# Fitting a helical minibinder to a plant phosphotransfer protein

How does a small protein cover a surface where oily side chains lie among acids, amides and histidines? Nonpolar groups favor burial, while polar groups need new partners when they lose contact with water. This is the problem posed by our target, a histidine-containing phosphotransfer protein from vascular plants.

Target sequence: MAAAPLEQKYVELTEDMFKEGFLDDQFVQLQQLQDPSNPGFVAEVVTLFFEDSEKIIDSITETLETDPLDFKVLDAHVHQFKGSSSSIGAQRVKNVCISFRQCCDASNKEGCVNCLQQVKREYQLVKARLETLLQLEEQIVAAGGIVPQFE

The starting binder has 76 residues and meets the target with two helices: SILRRVIRGQIRFEKRIIRLLRRILERMERTGDPDPERYERVIYLLNQIKYMYKEDVEELEEIEEEEEEEELEEEE

Here is the predicted structure of the unmutated complex.
């Protein structure tokens, strides 16, 4: 496929993600650091986020299964997830983490279980979209194009 | 403690991002003609993440101090 249609798909996907709230301005700032002299920066940051997120979600799940439930430990894990989500601009994940922490503060186990389900869903939604975006990046470069920049 | 391990994990993630940003900054300084707007953007993001890192290190130190005080009280 020629580069121009791929570049258009990249722009459309990115615009849709911002409109739907999957990403916020923090992600744009990361994209703006990527250029031909620093290729793959966005992919590197996103990959770190995926690795970190998978471990944190596992830790939250294990903590919720403990008896008695240690809400202070649970809150610490959720705080960690909020931090990494904020760092890359994963806005919907960050917002669920904010609600999750409120449940931890209230010692509300049912609320925490519901928030875990929500944060897993939101993470998988943004993960799938980011994976598609990174695949488009690779395809654009392979076709001789330049990954579009945003402002 | 488990809390210390969680906070160290936060610090480790932040250090990894800082390393990536420093790599970009070093490349820009080596080429000798950095774009002023891009340079400012790198510095801005680096300062944001360094601030989070400093807050997390301070929290870790507070937890370590509390645990040391508890140990001394138990020994007394």
């Amino acid at each position: 496929m020629a580069a121009a249609p791929l570049e258009q798909k990249y722009v459309e996907l990115t615009e849709d993600m911002f409109k739907e709230g999957f990403l916020d301005d923090q992600f744009v700032q990361l994209q703006q650091l990527q250029d031909p002299s620093n290729p793959g920066f966005v992919a590197e940051v996103v990959t770190l986020f995926f690795e970190d997120s998978e471990k944190i979600i596992d830790s939250i799940t294990e903590t919720l299964e403990t008896d008695p439930l240690d809400f202070k430990v649970l809150d610490a894990h959720v705080h960690q997830f909020k931090g990494s989500s904020s760092s890359i601009g994963a806005q919907r994940v960050k917002n669920v983490c904010i609600s999750f922490r409120q449940c931890c503060d209230a010692s509300n186990k049912e609320g925490c279980v519901n928030c875990l389900q929500q944060v897993k869903r939101e993470y998988q939604l943004v993960k799938a979209r980011l994976e598609t975006l990174l695949q488009l990046e690779e395809q654009i470069v392979a076709a001789g194009g330049i990954v579009p920049q945003f402002e | 403690s488990i809390l210390r391990r969680v906070i160290r994990g936060q610090i480790r993630f932040e250090k990894r991002i800082i390393r990536l940003l420093r790599r970009i900054l070093e490349r820009m300084e080596r080429t000798g003609d950095p774009d002023p707007e891009r340079y400012e953007r790198v510095i801005y993001l680096l300062n944001q993440i360094k601030y989070m890192y400093k807050e997390d290190v301070e929290e870790l130190e507070e937890i370590e101090e509390e645990e040391e005080e508890e140990e001394l009280e138990e020994e007394e």

All structures and outcomes here are computed predictions, not measurements. Each round mutates the incumbent, the best design so far, and only an improvement replaces it.

## Round 1: glutamine in place of Gly9

Gly9, in the binder's first helix, only grazes the target's Gln80. Consider glutamine here, which is predicted to improve binding. It brushes target Asp52 and Gln80, contacts too light to explain much, so its greater preference for helices may be responsible. Gln9 is carried forward.

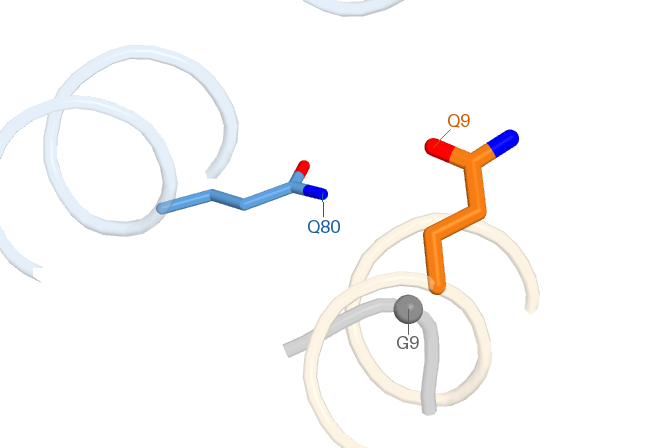
Glutamine (orange) in place of Gly9 (gray), with target Gln80 (blue). The close-ups each come from a single predicted structure, whose polar contacts are dashed; the discussion ignores those that don't recur across predictions.

## Round 2: leucine in place of Gln10, valine in place of Ile24

Along the first helix, Gln10 rests on target Gln80, and Ile24 on target Leu33, Asn38 and Phe41. Evaluated together, the mutations hurt predicted binding and are dropped. Leu10 still meets Gln80, but Val24 reaches only Phe41, which binder Leu20 lets go. Thinner packing may outweigh a new hydrogen bond from binder Asp56 to target His79.

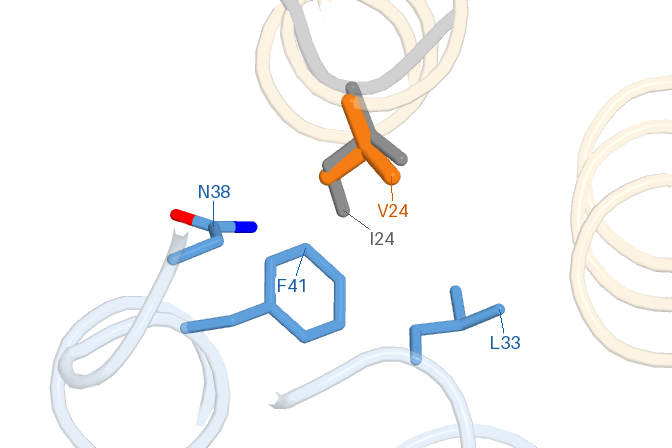
Valine in place of Ile24, with target Leu33, Asn38 and Phe41.

## Round 3: asparagine in place of Asp33

Asp33 lies in a binder loop without lasting target contact. The binder with asparagine should bind about as avidly as the incumbent, which stays. Asn33 also finds no partner, and binder Arg38 loses its packing against target Asp35 at little apparent cost.

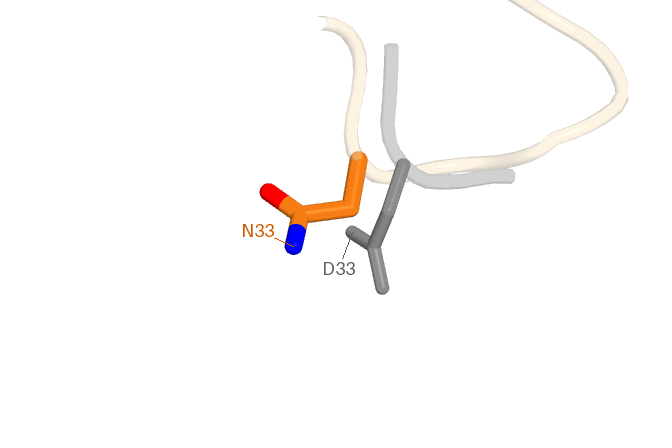
Asparagine in place of Asp33, with no target residue near enough to draw.

## Round 4: glutamate in place of Arg23

Arg23, in the first helix, forms a salt bridge with target Glu44. The model says glutamate greatly weakens the interface, so arginine stays. No reliable bound arrangement emerges, plausibly because attraction becomes repulsion between two acids.

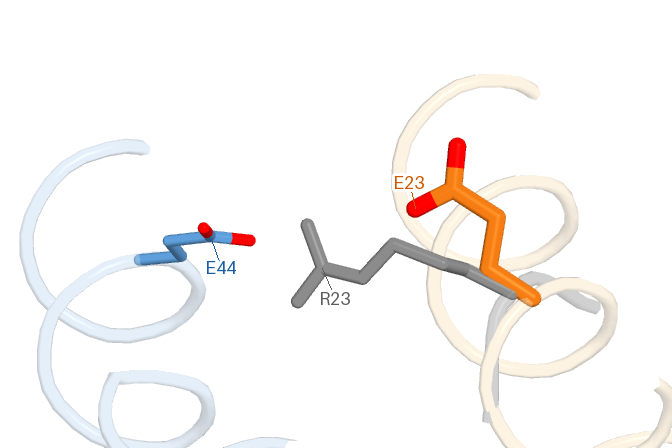
Glutamate in place of Arg23, with target Glu44.

## Round 5: leucine in place of Ile17, alanine in place of Glu66

Ile17, in the first helix, leans on target Val45, while Glu66, in the second, has no regular partner. Where both mutations are made, predicted affinity climbs, and both are kept. Leu17 still meets Val45 and Ala66 stays free, so contacts leave the gain unexplained. Both new residues favor helices, which may help.

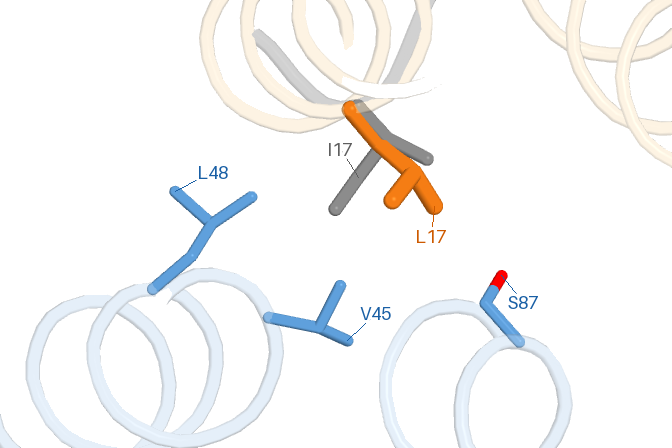
Leucine in place of Ile17, with target Val45, Leu48 and Ser87.

## Round 6: leucine in place of Ile2, methionine in place of Arg38

Ile2 touches target Val73, and the second helix's Arg38 makes a salt bridge with target Asp35. Consider this pair, which is predicted to worsen binding sharply and is discarded. Leu2 keeps its partner, while Met38 trades the bridge for packing against target Gln32 and Leu33. Binder Leu21 and Leu45 also lose contacts, suggesting wider loosening.

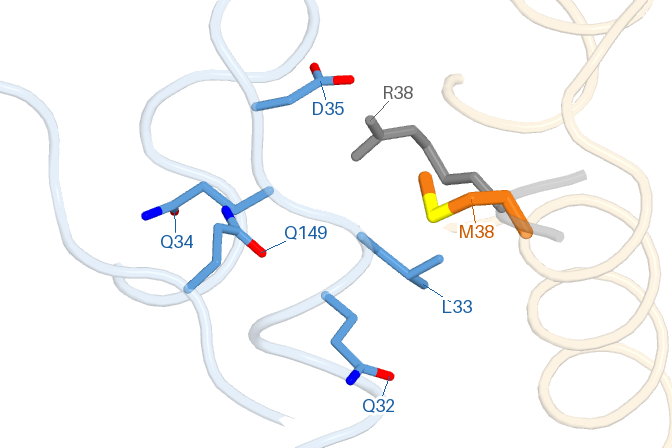
Methionine in place of Arg38, with target Gln32, Leu33, Gln34 and Asp35.

## Round 7: leucine in place of Gln10, histidine in place of Ile49

Gln10 lies against target Gln80, and Ile49, in the second helix, skims target Ser87. On evaluation, the pair hurts computed binding, and the incumbent stands. Leu10 adds target Gly83, while His49 meets Ser87 and hydrogen-bonds to target Gln26. These gains may not repay the packing lost by binder Phe13 and Leu21.

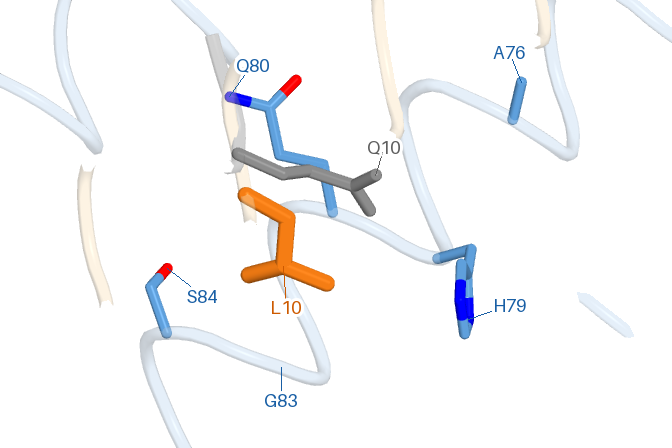
Leucine in place of Gln10, with target residues including Gln80 and Gly83.

## Round 8: isoleucine in place of Val42, leucine in place of Gln48

On the second helix, Val42 contacts target Leu33 and Gln48 hydrogen-bonds to target Gln26. The mutant should bind far less avidly than the incumbent, and is set aside. Ile42 retains Leu33, but Leu48 has no lasting partner and binder Leu45 loses target Gln29. Leucine's inability to replace the amide's hydrogen bond is a plausible cause.

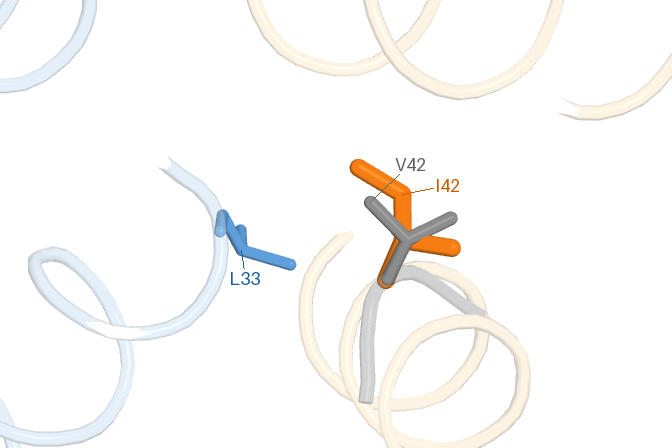
Isoleucine in place of Val42, with target Leu33.

## Round 9: tryptophan in place of Ile24, leucine in place of Ile49

Ile24 sits among target Leu33, Asn38 and Phe41, while Ile49 just reaches target Ser87. The model says this pair weakens the interface severely, so neither is kept. Trp24 holds the same partners and adds a hydrogen bond to Leu33's backbone, while Leu49 disengages. Binder Arg27 and Gln48 lose hydrogen bonds, perhaps because the new shapes displace their neighbors.

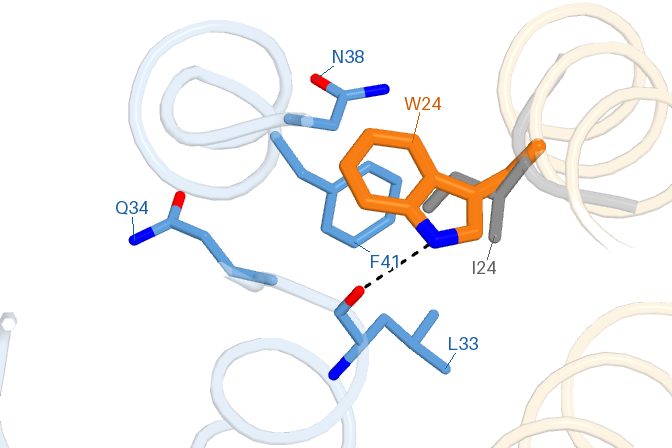
Tryptophan in place of Ile24, with target Leu33, Gln34, Asn38 and Phe41.

## Round 10: leucine in place of Gln10, alanine in place of Leu45

Gln10 meets target Gln80, and the second helix's Leu45 covers target Gln29 and Leu33. Where both are replaced, predicted affinity is roughly preserved, and the incumbent remains. Ala45 scarcely reaches Leu33, but Leu10 spreads across target Gln80, Gly83 and Ser84. Gains in one patch may offset losses in another.

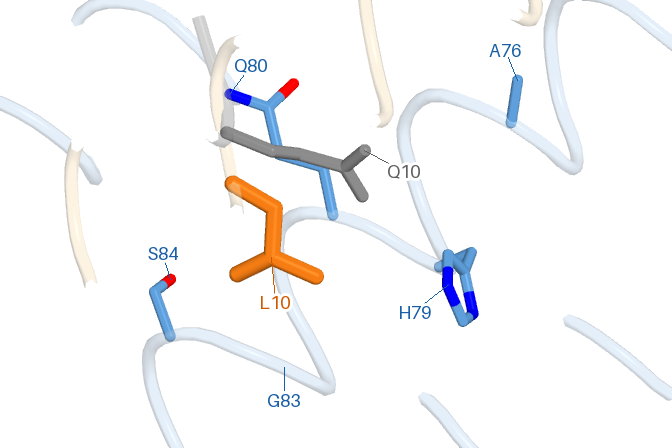
Leucine in place of Gln10, with target residues including Gln80, Gly83 and Ser84.

## Round 11: phenylalanine in place of both Leu20 and Arg23

Leu20 nestles against target Phe41, Glu44 and Val45, beside Arg23's bridge to Glu44. Consider the double mutation, which is expected to worsen binding greatly and is rejected. The binder docks differently, with Phe20 on target Phe49, Ser84 and Ser87, and Phe23 grazing target Gln80. Added bulk and lost charge probably disfavor the original fit.

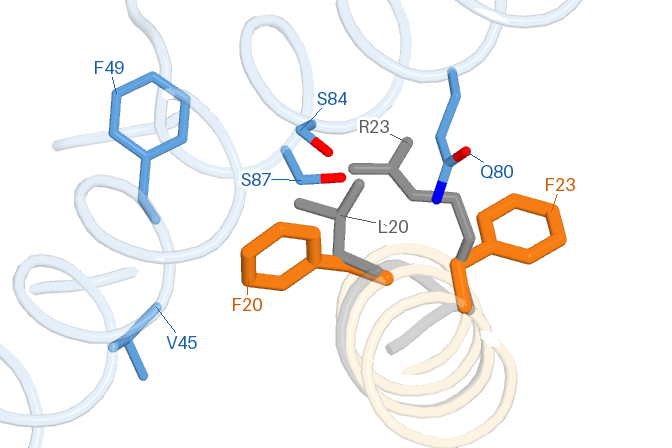
Phenylalanine in place of Leu20 and Arg23, with the old binder overlaid on the new pose near target Phe49, Gln80, Ser84 and Ser87.

## Round 12: isoleucine in place of both Val6 and Leu21

In the first helix, Val6 touches target Ala76 and His77, and Leu21 touches target Phe41. Evaluated together, the isoleucines help predicted binding and join the incumbent. Ile6 adds target Gln80, Ile21 adds target Leu33, and binder Leu45 reaches target Leu30. Fuller packing seems to outweigh the contacts that binder Arg41 gives up.

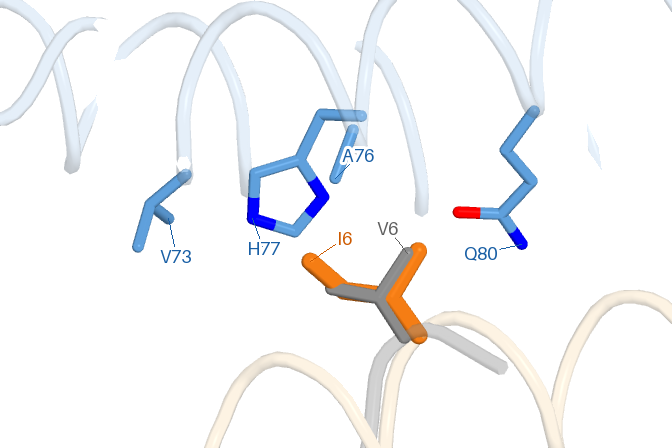
Isoleucine in place of Val6, with target Val73, Ala76, His77 and Gln80.

## Round 13: valine in place of Ile6, methionine in place of Phe13

Ile6 covers target Ala76, His77 and Gln80, while Phe13, midway along the first helix, spans target Leu48, Asp52, Ser84 and Ser87. This mutant should bind far less avidly than the incumbent, which stays. The model cannot place it reliably. Since valine served in earlier designs, losing the aromatic ring is the likelier cause.

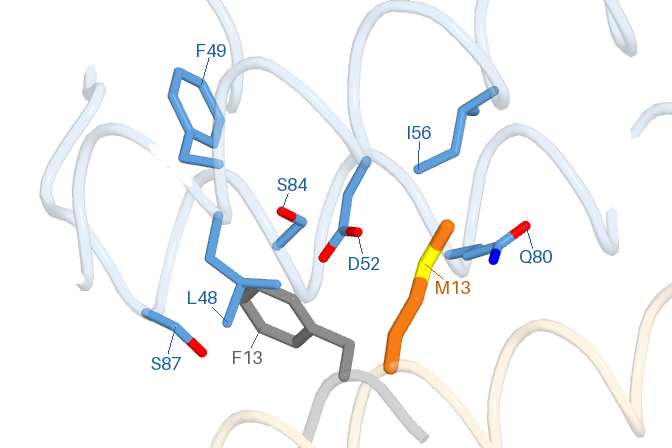
Methionine in place of Phe13, with target residues including Leu48, Asp52, Ser84 and Ser87.

## Round 14: tyrosine in place of Leu17, glutamine in place of Met52

Leu17 contacts target Val45, and the second helix's Met52 lies over target Gly83. The model says the pair weakens the interface, so both are dropped. Tyr17 adds target Leu30, Leu48 and Ser87, hydrogen-bonding to Ser87's backbone, while Gln52 has no stable contact. Binder Ile21 and Leu45 lose packing, suggesting that the ring crowds them.

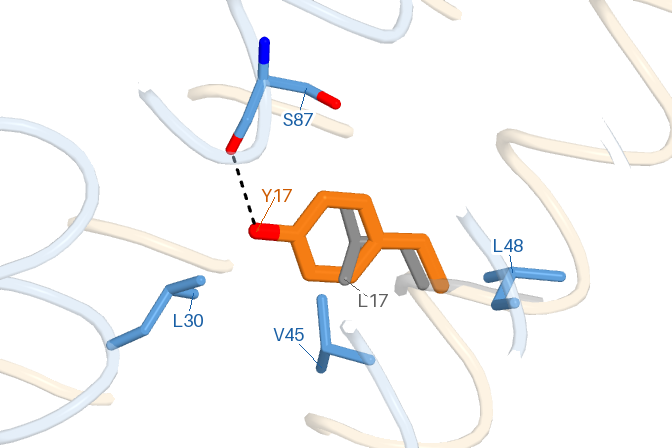
Tyrosine in place of Leu17, with target Leu30, Val45, Leu48 and Ser87.

## Round 15: valine in place of Phe13, lysine in place of Ile21

Phe13 spans target Leu48, Asp52, Ser84 and Ser87, and Ile21 adjoins target Leu33 and Phe41. Where both are mutated, predicted affinity falls steeply, and the incumbent holds. The binder shifts, with Val13 on target Val45 and Ser87, Lys21 unengaged, and Arg16's salt bridge to target Glu51 broken. Shrinking an anchor and bringing charge to an oily patch could both contribute.

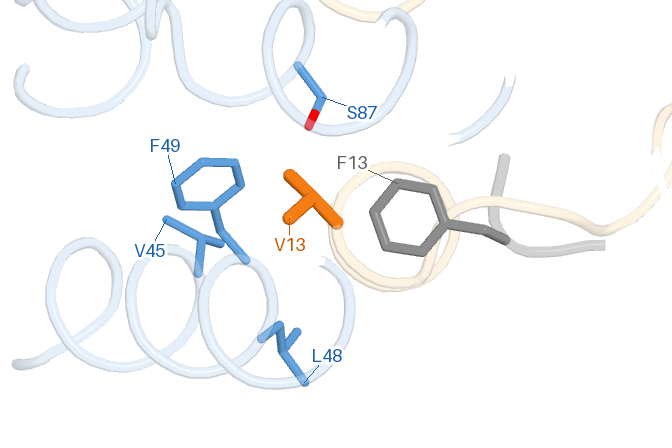
Valine in place of Phe13, with the old binder overlaid on the new pose near target Val45, Leu48, Phe49 and Ser87.

## Round 16: histidine in place of Ile49, valine in place of Met52

Ile49 skims target Ser87, and Met52 covers target Gly83. Consider this combination, which is predicted to improve binding and is carried forward. His49 hydrogen-bonds to target Gln26 and rests on Ser87, which Val52 brushes. Binder Glu14 and Glu59 gain hydrogen bonds to target Ser87 and His79, respectively. This polar network may explain the gain, though histidine's showing in round 7 suggests that context matters.

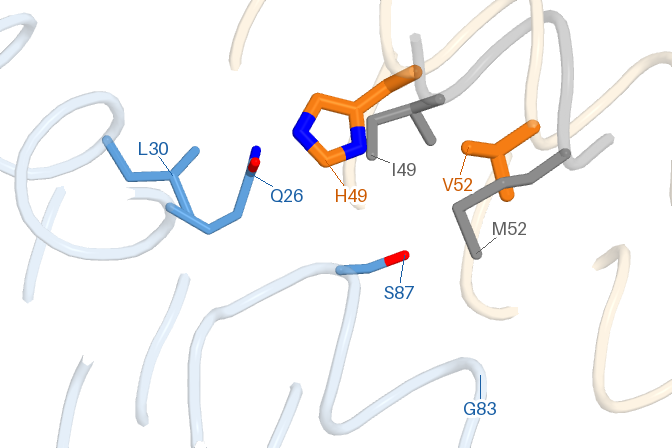
Histidine in place of Ile49 and valine in place of Met52, with target Gln26, Leu30, Gly83 and Ser87.

## Round 17: valine in place of Ile24, leucine in place of Arg38

Ile24 meets target Leu33, Asn38 and Phe41. Binder Arg38 bridges to target Asp35 and hydrogen-bonds to the target backbone at Gln32 and Leu33. On evaluation, the pair neither helps nor hurts predicted binding and is not adopted. Val24 releases Leu33 while Leu38 settles against it, a possible compensation. The salt bridge thus looks dispensable, and its loss alone is unlikely to explain round 6.

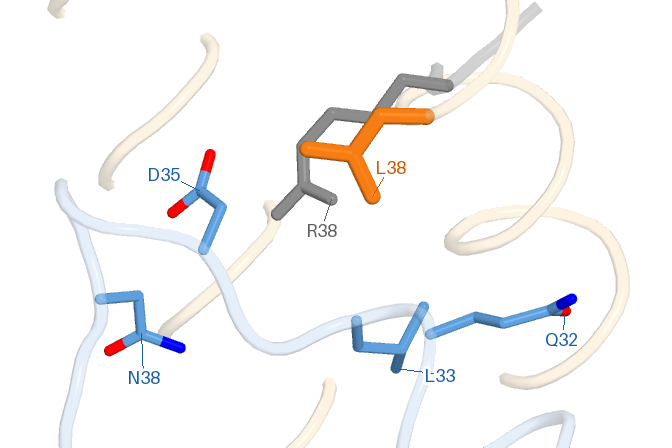
Leucine in place of Arg38, with target Gln32, Leu33, Asp35 and Asn38.

## Round 18: valine in place of Ile24

Ile24, against target Leu33, Asn38 and Phe41, is now mutated alone. The binder with valine should bind about as avidly as the incumbent, which is retained. Val24 keeps Asn38 and Phe41, while binder Arg27 loses its hydrogen bond to Asn38. This tolerance suggests that round 2's setback involves Leu10 or that earlier sequence context.

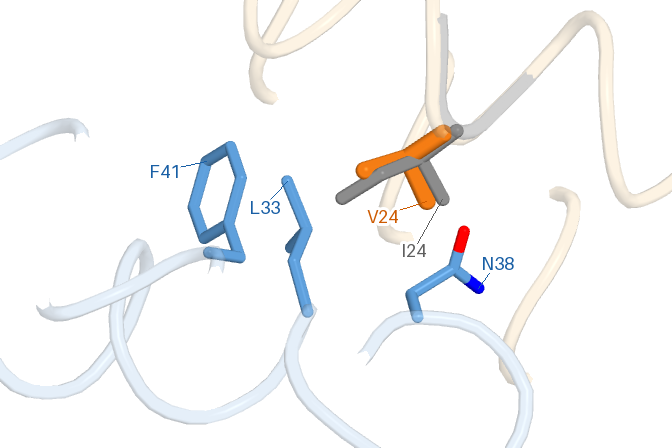
Valine in place of Ile24, with target Leu33, Asn38 and Phe41.

## The resulting design

The best design is round 16's, predicted to bind far better than the start. It carries Ile6, Gln9, Leu17, Ile21, His49, Val52 and Ala66.

Final sequence: SILRRIIRQQIRFEKRLIRLIRRILERMERTGDPDPERYERVIYLLNQHKYVYKEDVEELEEIEEAEEEEELEEEE

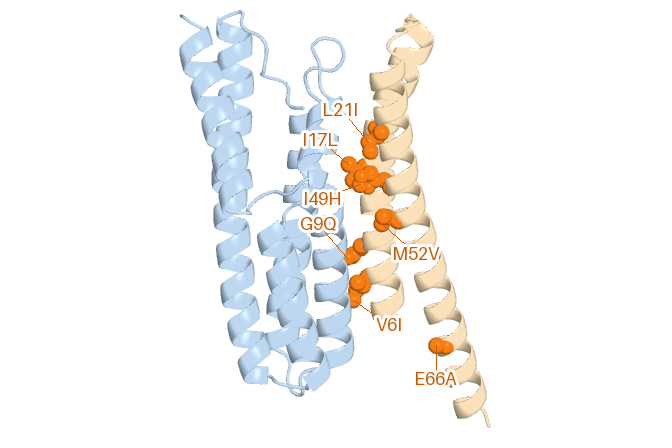
The final complex, with the target pale blue, the binder pale orange and the mutated side chains as orange spheres.

## What this target wants

The predictions favor a nonpolar stripe along the binder's first helix. Ile6 lies by target Ala76 and His77, and aromatic Phe13 by target Leu48 and Ser84. Medium aliphatic side chains at binder positions 17, 20, 21 and 24 cover target Leu33, Phe41 and Val45, with valine sufficient at 24.

Around that stripe, they favor matched polar groups: binder Arg23 and Arg16 opposite target Glu44 and Glu51, and hydrogen-bonding side chains at binder positions 48 and 49 facing target Gln26. Binder position 38 can accommodate arginine or, alongside Val24, leucine.

They disfavor an acid at binder position 23. Less certainly, because the mutations come in pairs, they also disfavor losing the ring at 13, charge at 21, leucine at 48, and bulky aromatics at 17, 20 or 24. A new contact appears most useful when the surrounding fit survives it.